Client: The target is a disease resistance R13L4/SHOC-2-like LRR domain-containing protein from Oryzeae, possibly just one domain: MDELQVRPPRLHLSILELGRLQRVEAQDLDMLARLPELRVLHLEIRNEIFPWTVDGGGLFPKLRTCWMINVPLKFLPGAMPMLRKLHFTVRPSIDGAASDVGLENLPLLNDVLVTLDWEGAMSRQVEEARATLRRQMDAHPNRPAIRLFVC

The starting binder is a 92-residue minibinder: NEEEEEEEEEEEDFFFLNYEEREERFRKLVKSFLEDLKEDLKKNLGESPEQIEEKRELIEEFLKEMESATSLDDMEEIFLKFVQKIIAVDLQ

Predicted structure:
């Protein structure tokens, strides 16, 4: 690569917090993932869900806190290398247990807050998701703290 | 444990904001982003003339869309798309 040919975005955006979004697409998230200085991301997404996989190609290189509401997330090795705090939503009635989120791929993960949205779920489904998440955290090398908020 | 509390207080603030507090934070975010972007356009020696002009057009379009927006939710949607488009120009 030439010395000045391609550079990451020069935006100085370190904190992005947006609520109640109804038209988020995967492309929006893919672009945000390229922000070189982003440390805090909080998106409350209200539109219908698309699975979004965070791959390890240098995405969110400095992200330390991620709060992503209503997006099914999957983390591949190398994703979010600096992430320490993760808050996401699980809806057991729709996607069942969160068994393959890939939390083991987040090397600095230290806190997980999960909002378990019980709407439409049987208590067995909620308890299964809860147990699955605890097993993932117990098996994680850092043994991150997990907190569950049921609503 | 004390370090976790400090980080939680920093990030937790947004989750508990009422509407007026969210709106104020959003306005500050947009203002800061635009100021930084306009400053970069004046000083940026690494961008092509086409990229500079494209970003200026995106800023003009963003401001028009914000004028016609009817709710905070609409404004946040418009801003997210604006940021994404600016990033796309930088990546070309």
């Amino acid at each position: 690569m030439d010395e000045l040919q391609v550079r990451p975005p020069r935006l100085h955006l370190s904190i992005l917090e947006l609520g109640r979004l109804q038209r988020v697409e995967a492309q929006d998230l893919d672009m945000l993932a390229r922000l070189p200085e982003l440390r805090v991301l909080h998106l409350e997404i209200r539109n219908e869900i698309f699975p979004w996989t965070v791959d390890g190609g240098g995405l969110f290189p400095k992200l330390r806190t991620c709060w992503m509401i209503n997006v099914p997330l999957k983390f591949l090795p190398g994703a979010m290398p600096m992430l320490r705090k993760l808050h996401f939503t699980v809806r057991p009635s729709i996607d069942g247990a969160a068994s393959d989120v890939g939390l083991e791929n987040l090397p600095l993960l230290n806190d997980v807050l999960v909002t378990l949205d019980w709407e439409g779920a049987m208590s067995r489904q909620v308890e299964e998701a809860r147990a699955t998440l605890r097993r993932q955290m117990d098996a994680h090398p850092n043994r991150p703290a997990i907190r569950l908020f049921v609503c | 444990n004390e370090e976790e509390e400090e980080e939680e207080e920093e990030e937790e603030d947004f989750f508990f904001l009422n509407y007026e507090e969210r709106e104020e934070r959003f306005r500050k975010l947009v203002k800061s982003f635009l100021e930084d972007l306009k400053e970069d356009l004046k000083k940026n020696l690494g961008e092509s003339p086409e990229q500079i002009e494209e970003k200026r057009e995106l800023i003009e379009e963003f401001l028009k869309e914000m004028e016609s927006a009817t709710s905070l939710d609409d404004m946040e949607e418009i801003f997210l798309k604006f940021v994404q488009k600016i990033i796309a120009v930088d990546l070309q």

Where do they meet?

Consultant: Binder helix 4 lies along target L18 to R23 and reaches P9, L11 and the helical D28, M31, L32 and L35. Helices 1 and 2 add contacts around target E17, L18, H42 and W67. Every structure and outcome here is computed, not measured in an assay.

Client: In helix 1, E8 grazes target K85 and E11 rests on target T65. Does E8N+E11D damage binding?

Consultant: It doesn't; predicted binding is stable. D11 still meets T65, while N8 has no lasting contact. Neither glutamate seems essential.

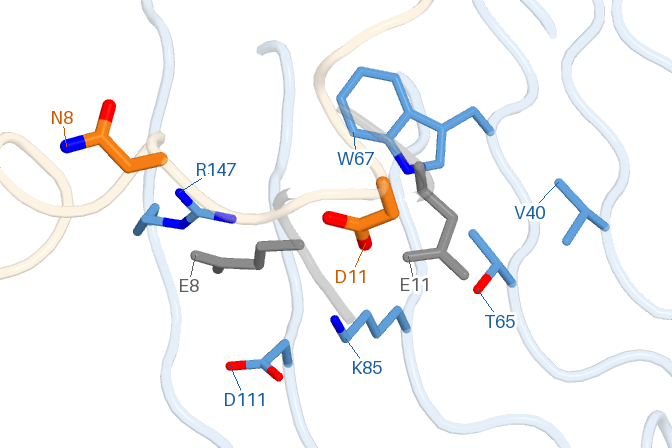
E8N+E11D near target T65 and K85, with old side chains gray, new ones orange and target residues blue. The close-ups each come from a single predicted structure, whose polar contacts are dashed; the description keeps to bonds found in a majority of the models.

Client: E77, in helix 4, touches target L21 and R23 and hydrogen-bonds to the backbone of Q22 and R23. Does E77D retain, exceed or fall short of the starting binding?

Consultant: It is predicted to exceed it, and becomes the parent sequence. D77 keeps those bonds, adding contact with Q22 and a salt bridge to R23. Binder F79 and L80 gain target L18 and V24, respectively, so the shorter side chain probably seats the helix more snugly.

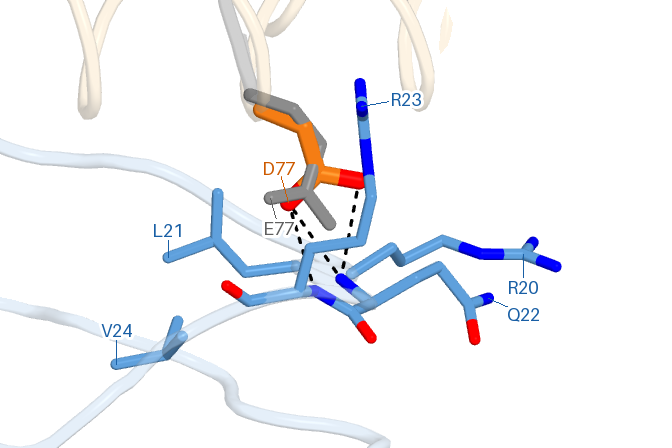
E77D beside target L21, Q22 and R23.

Client: K81 pairs with target E25 and D28 and bonds to the R23 backbone; L91 touches target V6, P9, M31 and R34. True or false: K81R+L91Y outperforms the parent sequence.

Consultant: False; it is predicted to underperform. R81 keeps only the D28 salt bridge, and Y91 meets only R34, including a backbone hydrogen bond. Both larger residues shed contacts, so either could be responsible.

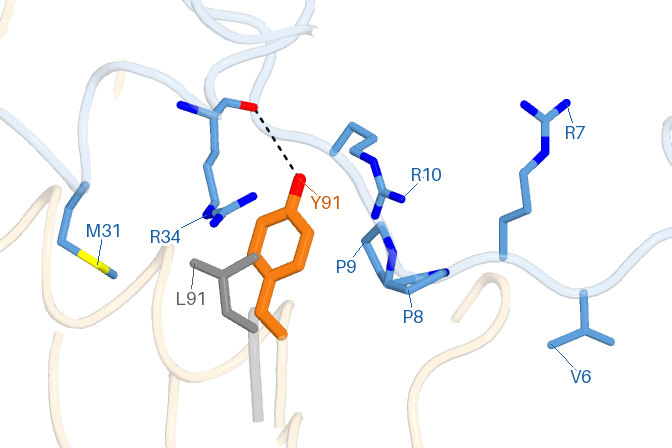
L91Y near target V6, P9, M31 and R34.

Client: E11 now brushes target E17, T65 and K85, while F26, in helix 2, lies against target L18. What consequence does E11Y+F26I have?

Consultant: Modelled binding becomes weaker. Y11 finds target H87 and F149, but I26 scarcely reaches L18, and binder F15 loses target W67. Reduced hydrophobic cover of L18 may be the cost, though neither mutation is isolated.

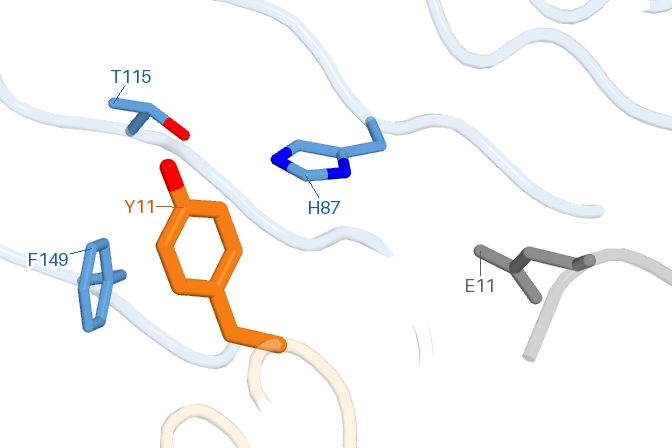
E11Y near target H87 and F149, with the old binder overlaid on the new pose.

Client: F14 contacts target E17, L18 and H42; E76 touches target L18 and G19, bonding to the G19 backbone. How would you describe the impact of F14Y+E76K?

Consultant: Negligible, the predictions suggest. Y14 keeps the ring's contacts and gains a bond to the G19 backbone, while K76 retains only L18. Gain and loss may cancel.

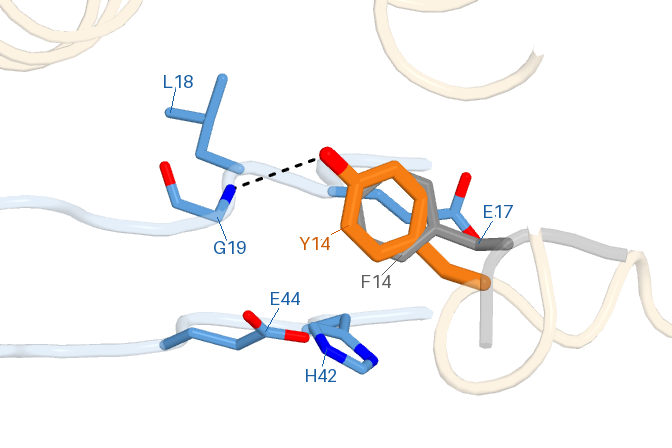
F14Y beside target E17, L18, G19 and H42.

Client: L29 skims target L13 and I15 to L18; D90 touches target P9 and R10, bonding to the R10 backbone. Does L29Q+D90A harm binding?

Consultant: No, computed binding holds steady. Q29 hydrogen-bonds to the target E17 backbone, and A90 bonds to R10 through its own backbone. Neither original side chain appears indispensable.

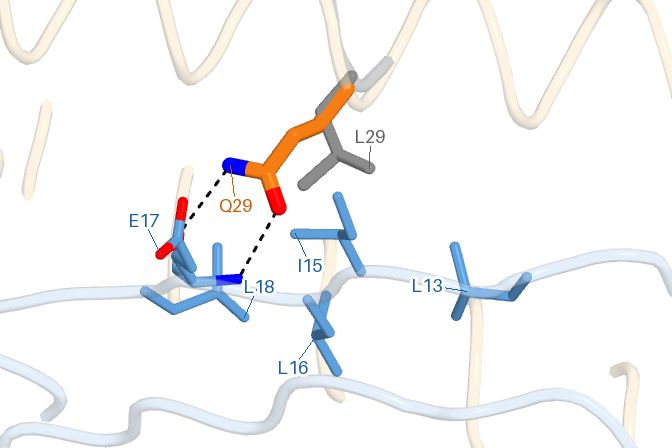
L29Q alongside target L13 and I15 to L18.

Client: D73 forms a salt bridge with target R20, and Q84 touches target Q27, D28 and M31. How does D73E+Q84V compare with the parent sequence?

Consultant: It exceeds it in predicted binding and becomes the new parent sequence. E73 touches R20 without the salt bridge; V84 meets D28, M31 and now L32. Valine plausibly suits that largely hydrophobic patch, but the credit belongs to the pair.

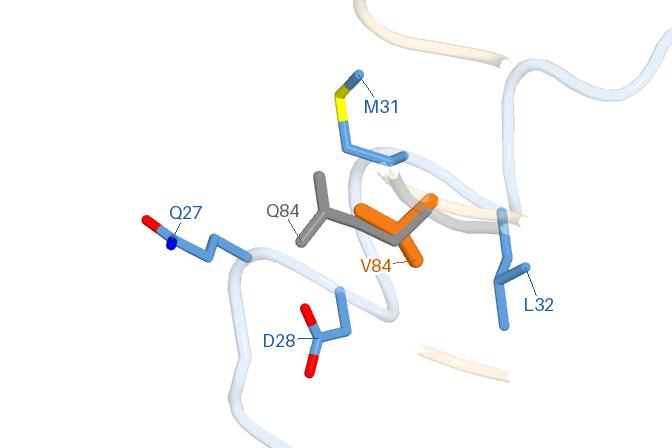
Q84V near target Q27, D28, M31 and L32.

Client: D77 holds target L21 to R23 through packing, backbone bonds and the R23 salt bridge. True or false: D77N outperforms the parent sequence.

Consultant: False; they are predicted to tie. N77 loses the salt bridge but keeps L21 and both backbone bonds. Short length and hydrogen bonding probably matter more here than charge.

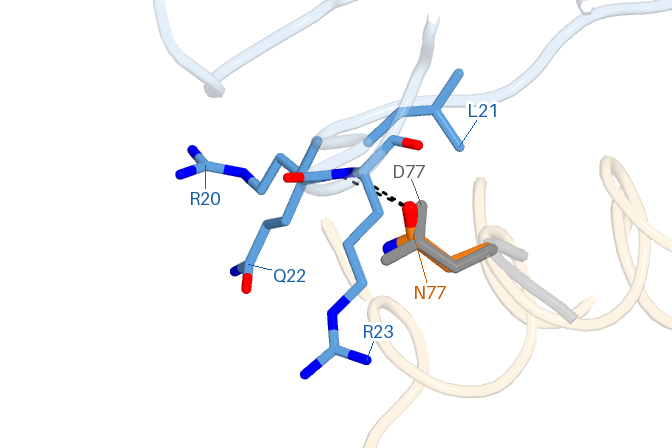
D77N beside target L21, Q22 and R23.

Client: E11 has no lasting target contact in this parent sequence. What does E11K do to binding?

Consultant: Nothing appreciable in the model. K11 also stays clear of the target, which likely explains why reversing the charge is tolerated.

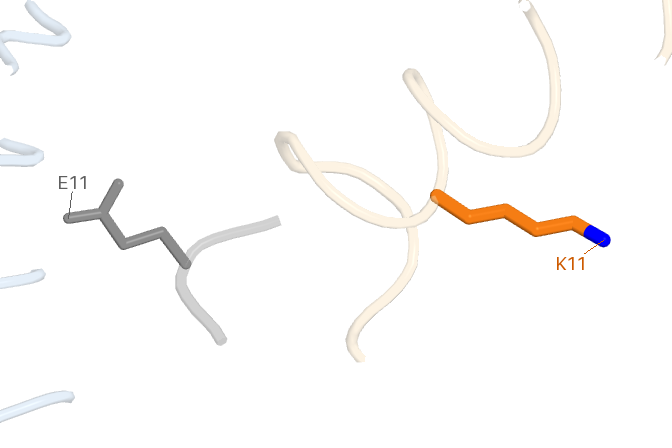
E11K, with the old binder overlaid on the new pose and no target residue close enough to draw.

Client: L29 still skims target L13 and I15 to L18, and D36, also in helix 2, lacks a stable contact. What is the impact of L29Q+D36N?

Consultant: Most likely negligible, by prediction. Q29 again bonds to the target E17 backbone, and N36 remains unengaged. The new bond may merely offset the cost of taking a polar group out of water.

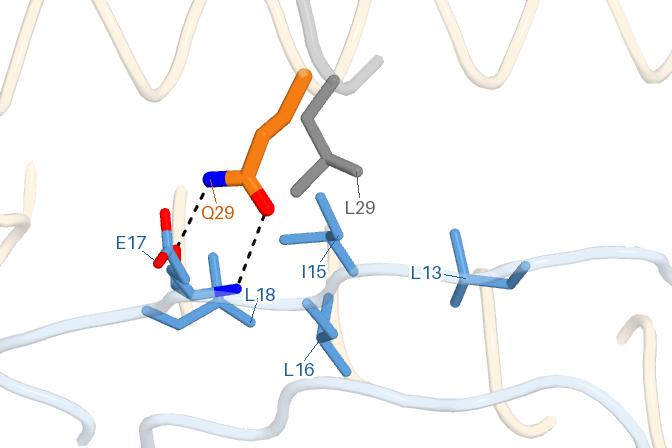
L29Q near target L16, E17 and L18.

Client: I87 nestles among target L11, M31, L32 and L35, while D90 touches target P9. Does I87L+D90R damage binding?

Consultant: It does; predicted binding suffers. R90 keeps P9, but L87 reaches only M31 and L35. Isoleucine's branching may fit this hydrophobic patch better, although the arginine could contribute.

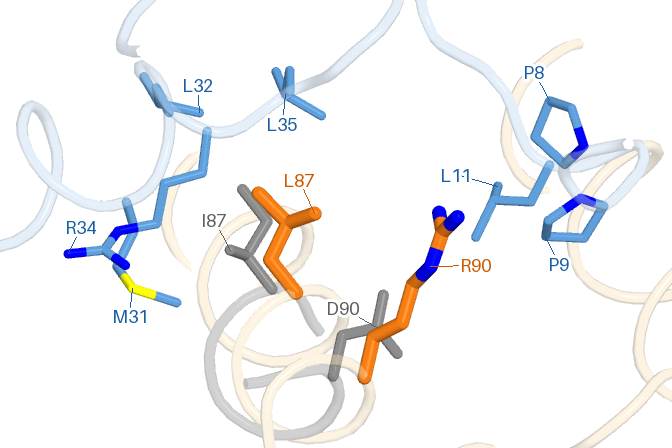
I87L+D90R near target P9, L11, M31, L32 and L35.

Client: Neither E3 nor D36 consistently touches the target. Does E3P+D36N retain, exceed or fall short of the parent sequence's binding?

Consultant: It is expected to retain it. P3 remains clear, and N36 just brushes target H12. Proline disrupts helices, but is probably tolerated so near the chain's start.

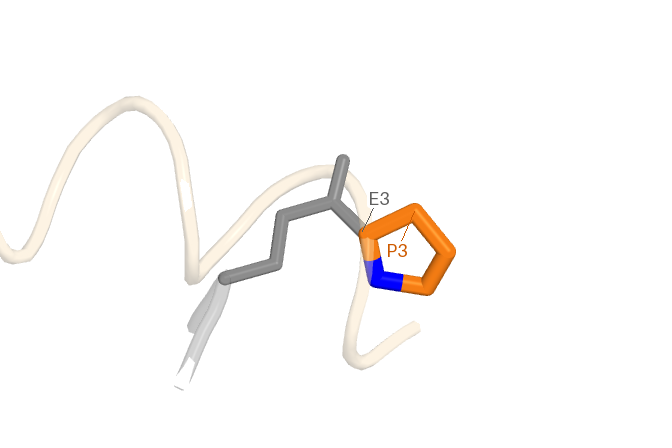
E3P, with the old binder overlaid on the new pose and no target residue close enough to draw.

Client: F14 rests on target E17, L18 and H42. True or false: F14W outperforms the parent sequence.

Consultant: False; the prediction is a tie. W14 keeps those contacts and adds target G19. There seems to be room for a larger ring, but no reward.

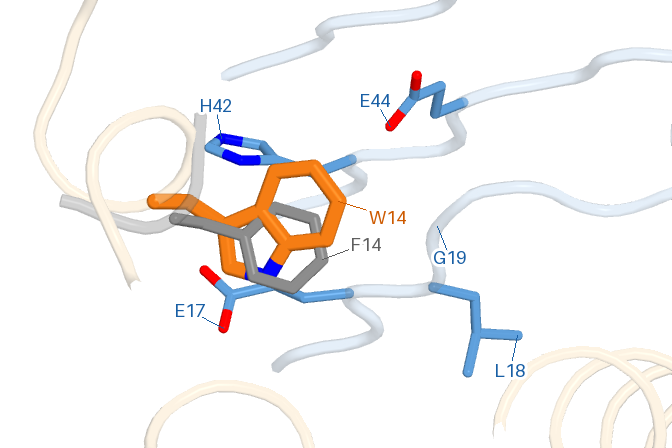
F14W beside target E17, L18, G19 and H42.

Client: E7 now lacks a steady contact, while F14 has those same three partners. What follows from E7V+F14A?

Consultant: Computed binding is essentially unchanged. A14 loses its contacts, V7 meets target R147, and the pose shifts. The ring seems dispensable here, though the valine or the shift might compensate.

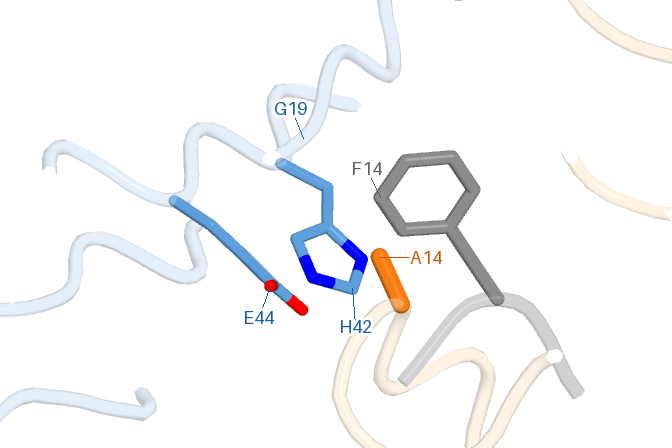
F14A near target G19, H42 and E44, with the old binder overlaid on the new pose.

Client: E7 originally paired with target R64, but no longer does. How would you describe the impact of E7A?

Consultant: Probably negligible, according to the model. A7 has no persistent contact either, so there is apparently little to lose.

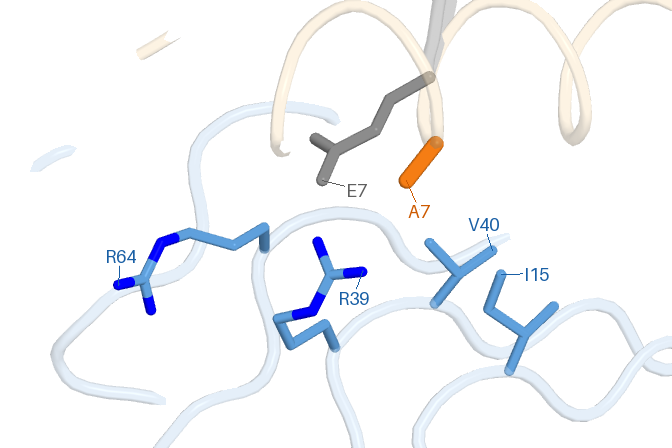
E7A near target R39, V40 and R64.

Client: D90 lies against target P9. Does D90A alone hurt binding?

Consultant: It doesn't; predicted binding is maintained. A90 only grazes P9, suggesting that this contact contributes little.

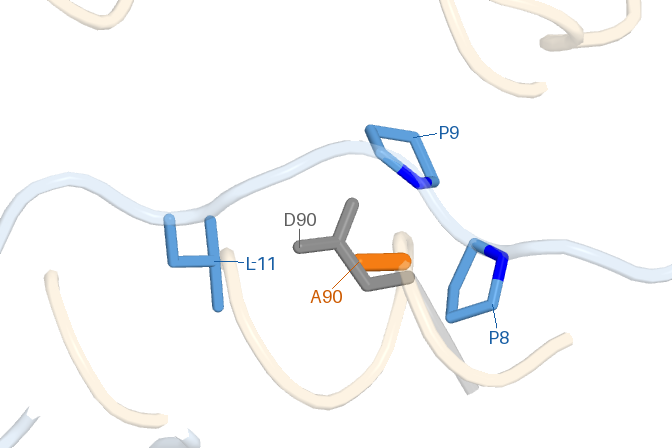
D90A near target P8, P9 and L11.

Client: L80 sits among target L18, L21, V24 and L32. Where does L80E stand against the parent sequence?

Consultant: It falls far short in the predictions. No reliable bound arrangement emerges, so its contacts cannot be described. Burying a carboxylate among hydrophobic side chains, without a partner for its charge, is probably very costly.

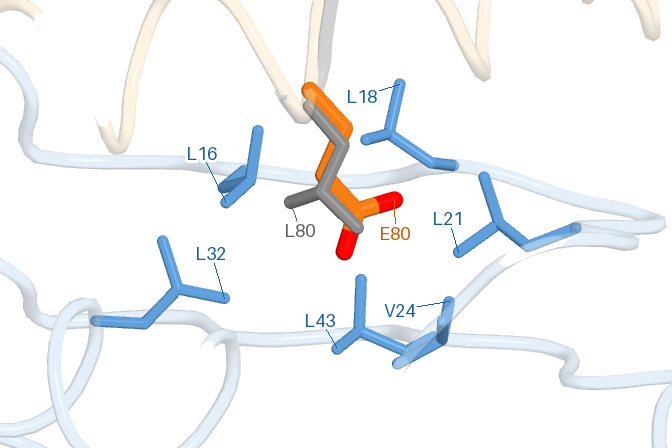
L80E near target L18, L21, V24 and L32, with the variant overlaid on the earlier design's pose.

Client: E8 makes no steady target contact. True or false: E8N alone outperforms the parent sequence.

Consultant: False; the two are expected to tie. N8 is equally unengaged, so this position likely lies outside the working interface.

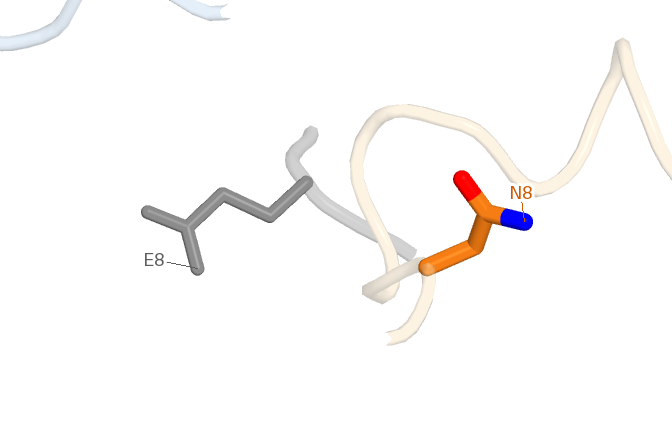
E8N, with the old binder overlaid on the new pose and no target residue close enough to draw.

Client: Which design comes out best?

Consultant: The one carrying D73E+E77D+Q84V, which has a confidently modelled interface and better predicted binding than the start: NEEEEEEEEEEEDFFFLNYEEREERFRKLVKSFLEDLKEDLKKNLGESPEQIEEKRELIEEFLKEMESATSLEDMEDIFLKFVVKIIAVDLQ

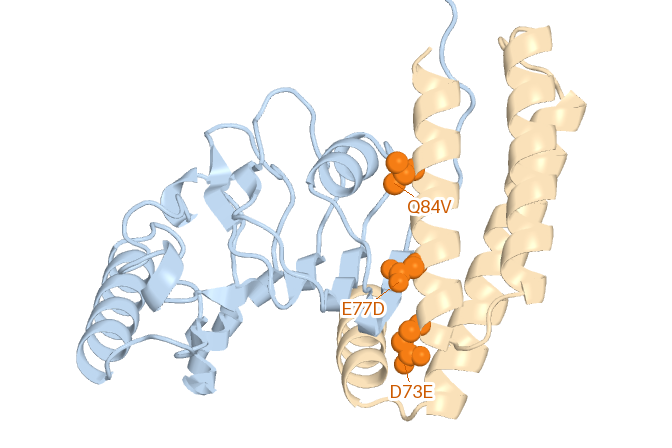
The whole final complex, with the target pale blue, the binder pale orange and side chains differing from the start as orange spheres.

Client: What does this target want from a binder?

Consultant: The predictions favor an interface carried by helix 4. Position 80 needs a hydrophobic side chain, leucine here, against target L18, L21, V24 and L32. V84 and I87 extend that packing across target M31, L32 and L35, though valine's benefit appears only alongside E73. Position 77 prefers a short polar residue, aspartate or asparagine, bonding to the target's Q22 and R23 backbone.

They also favor keeping K81 by target E25 and D28, L91 by M31 and R34, and F26 on L18, although that evidence, like that for I87, comes from paired mutations. Binder positions 3, 7, 8, 14, 29 and 36 tolerate the substitutions tried, as do 11 with aspartate or lysine and 90 with alanine. Avoid K81R+L91Y, E11Y+F26I, I87L+D90R and, above all, a buried negative charge at position 80.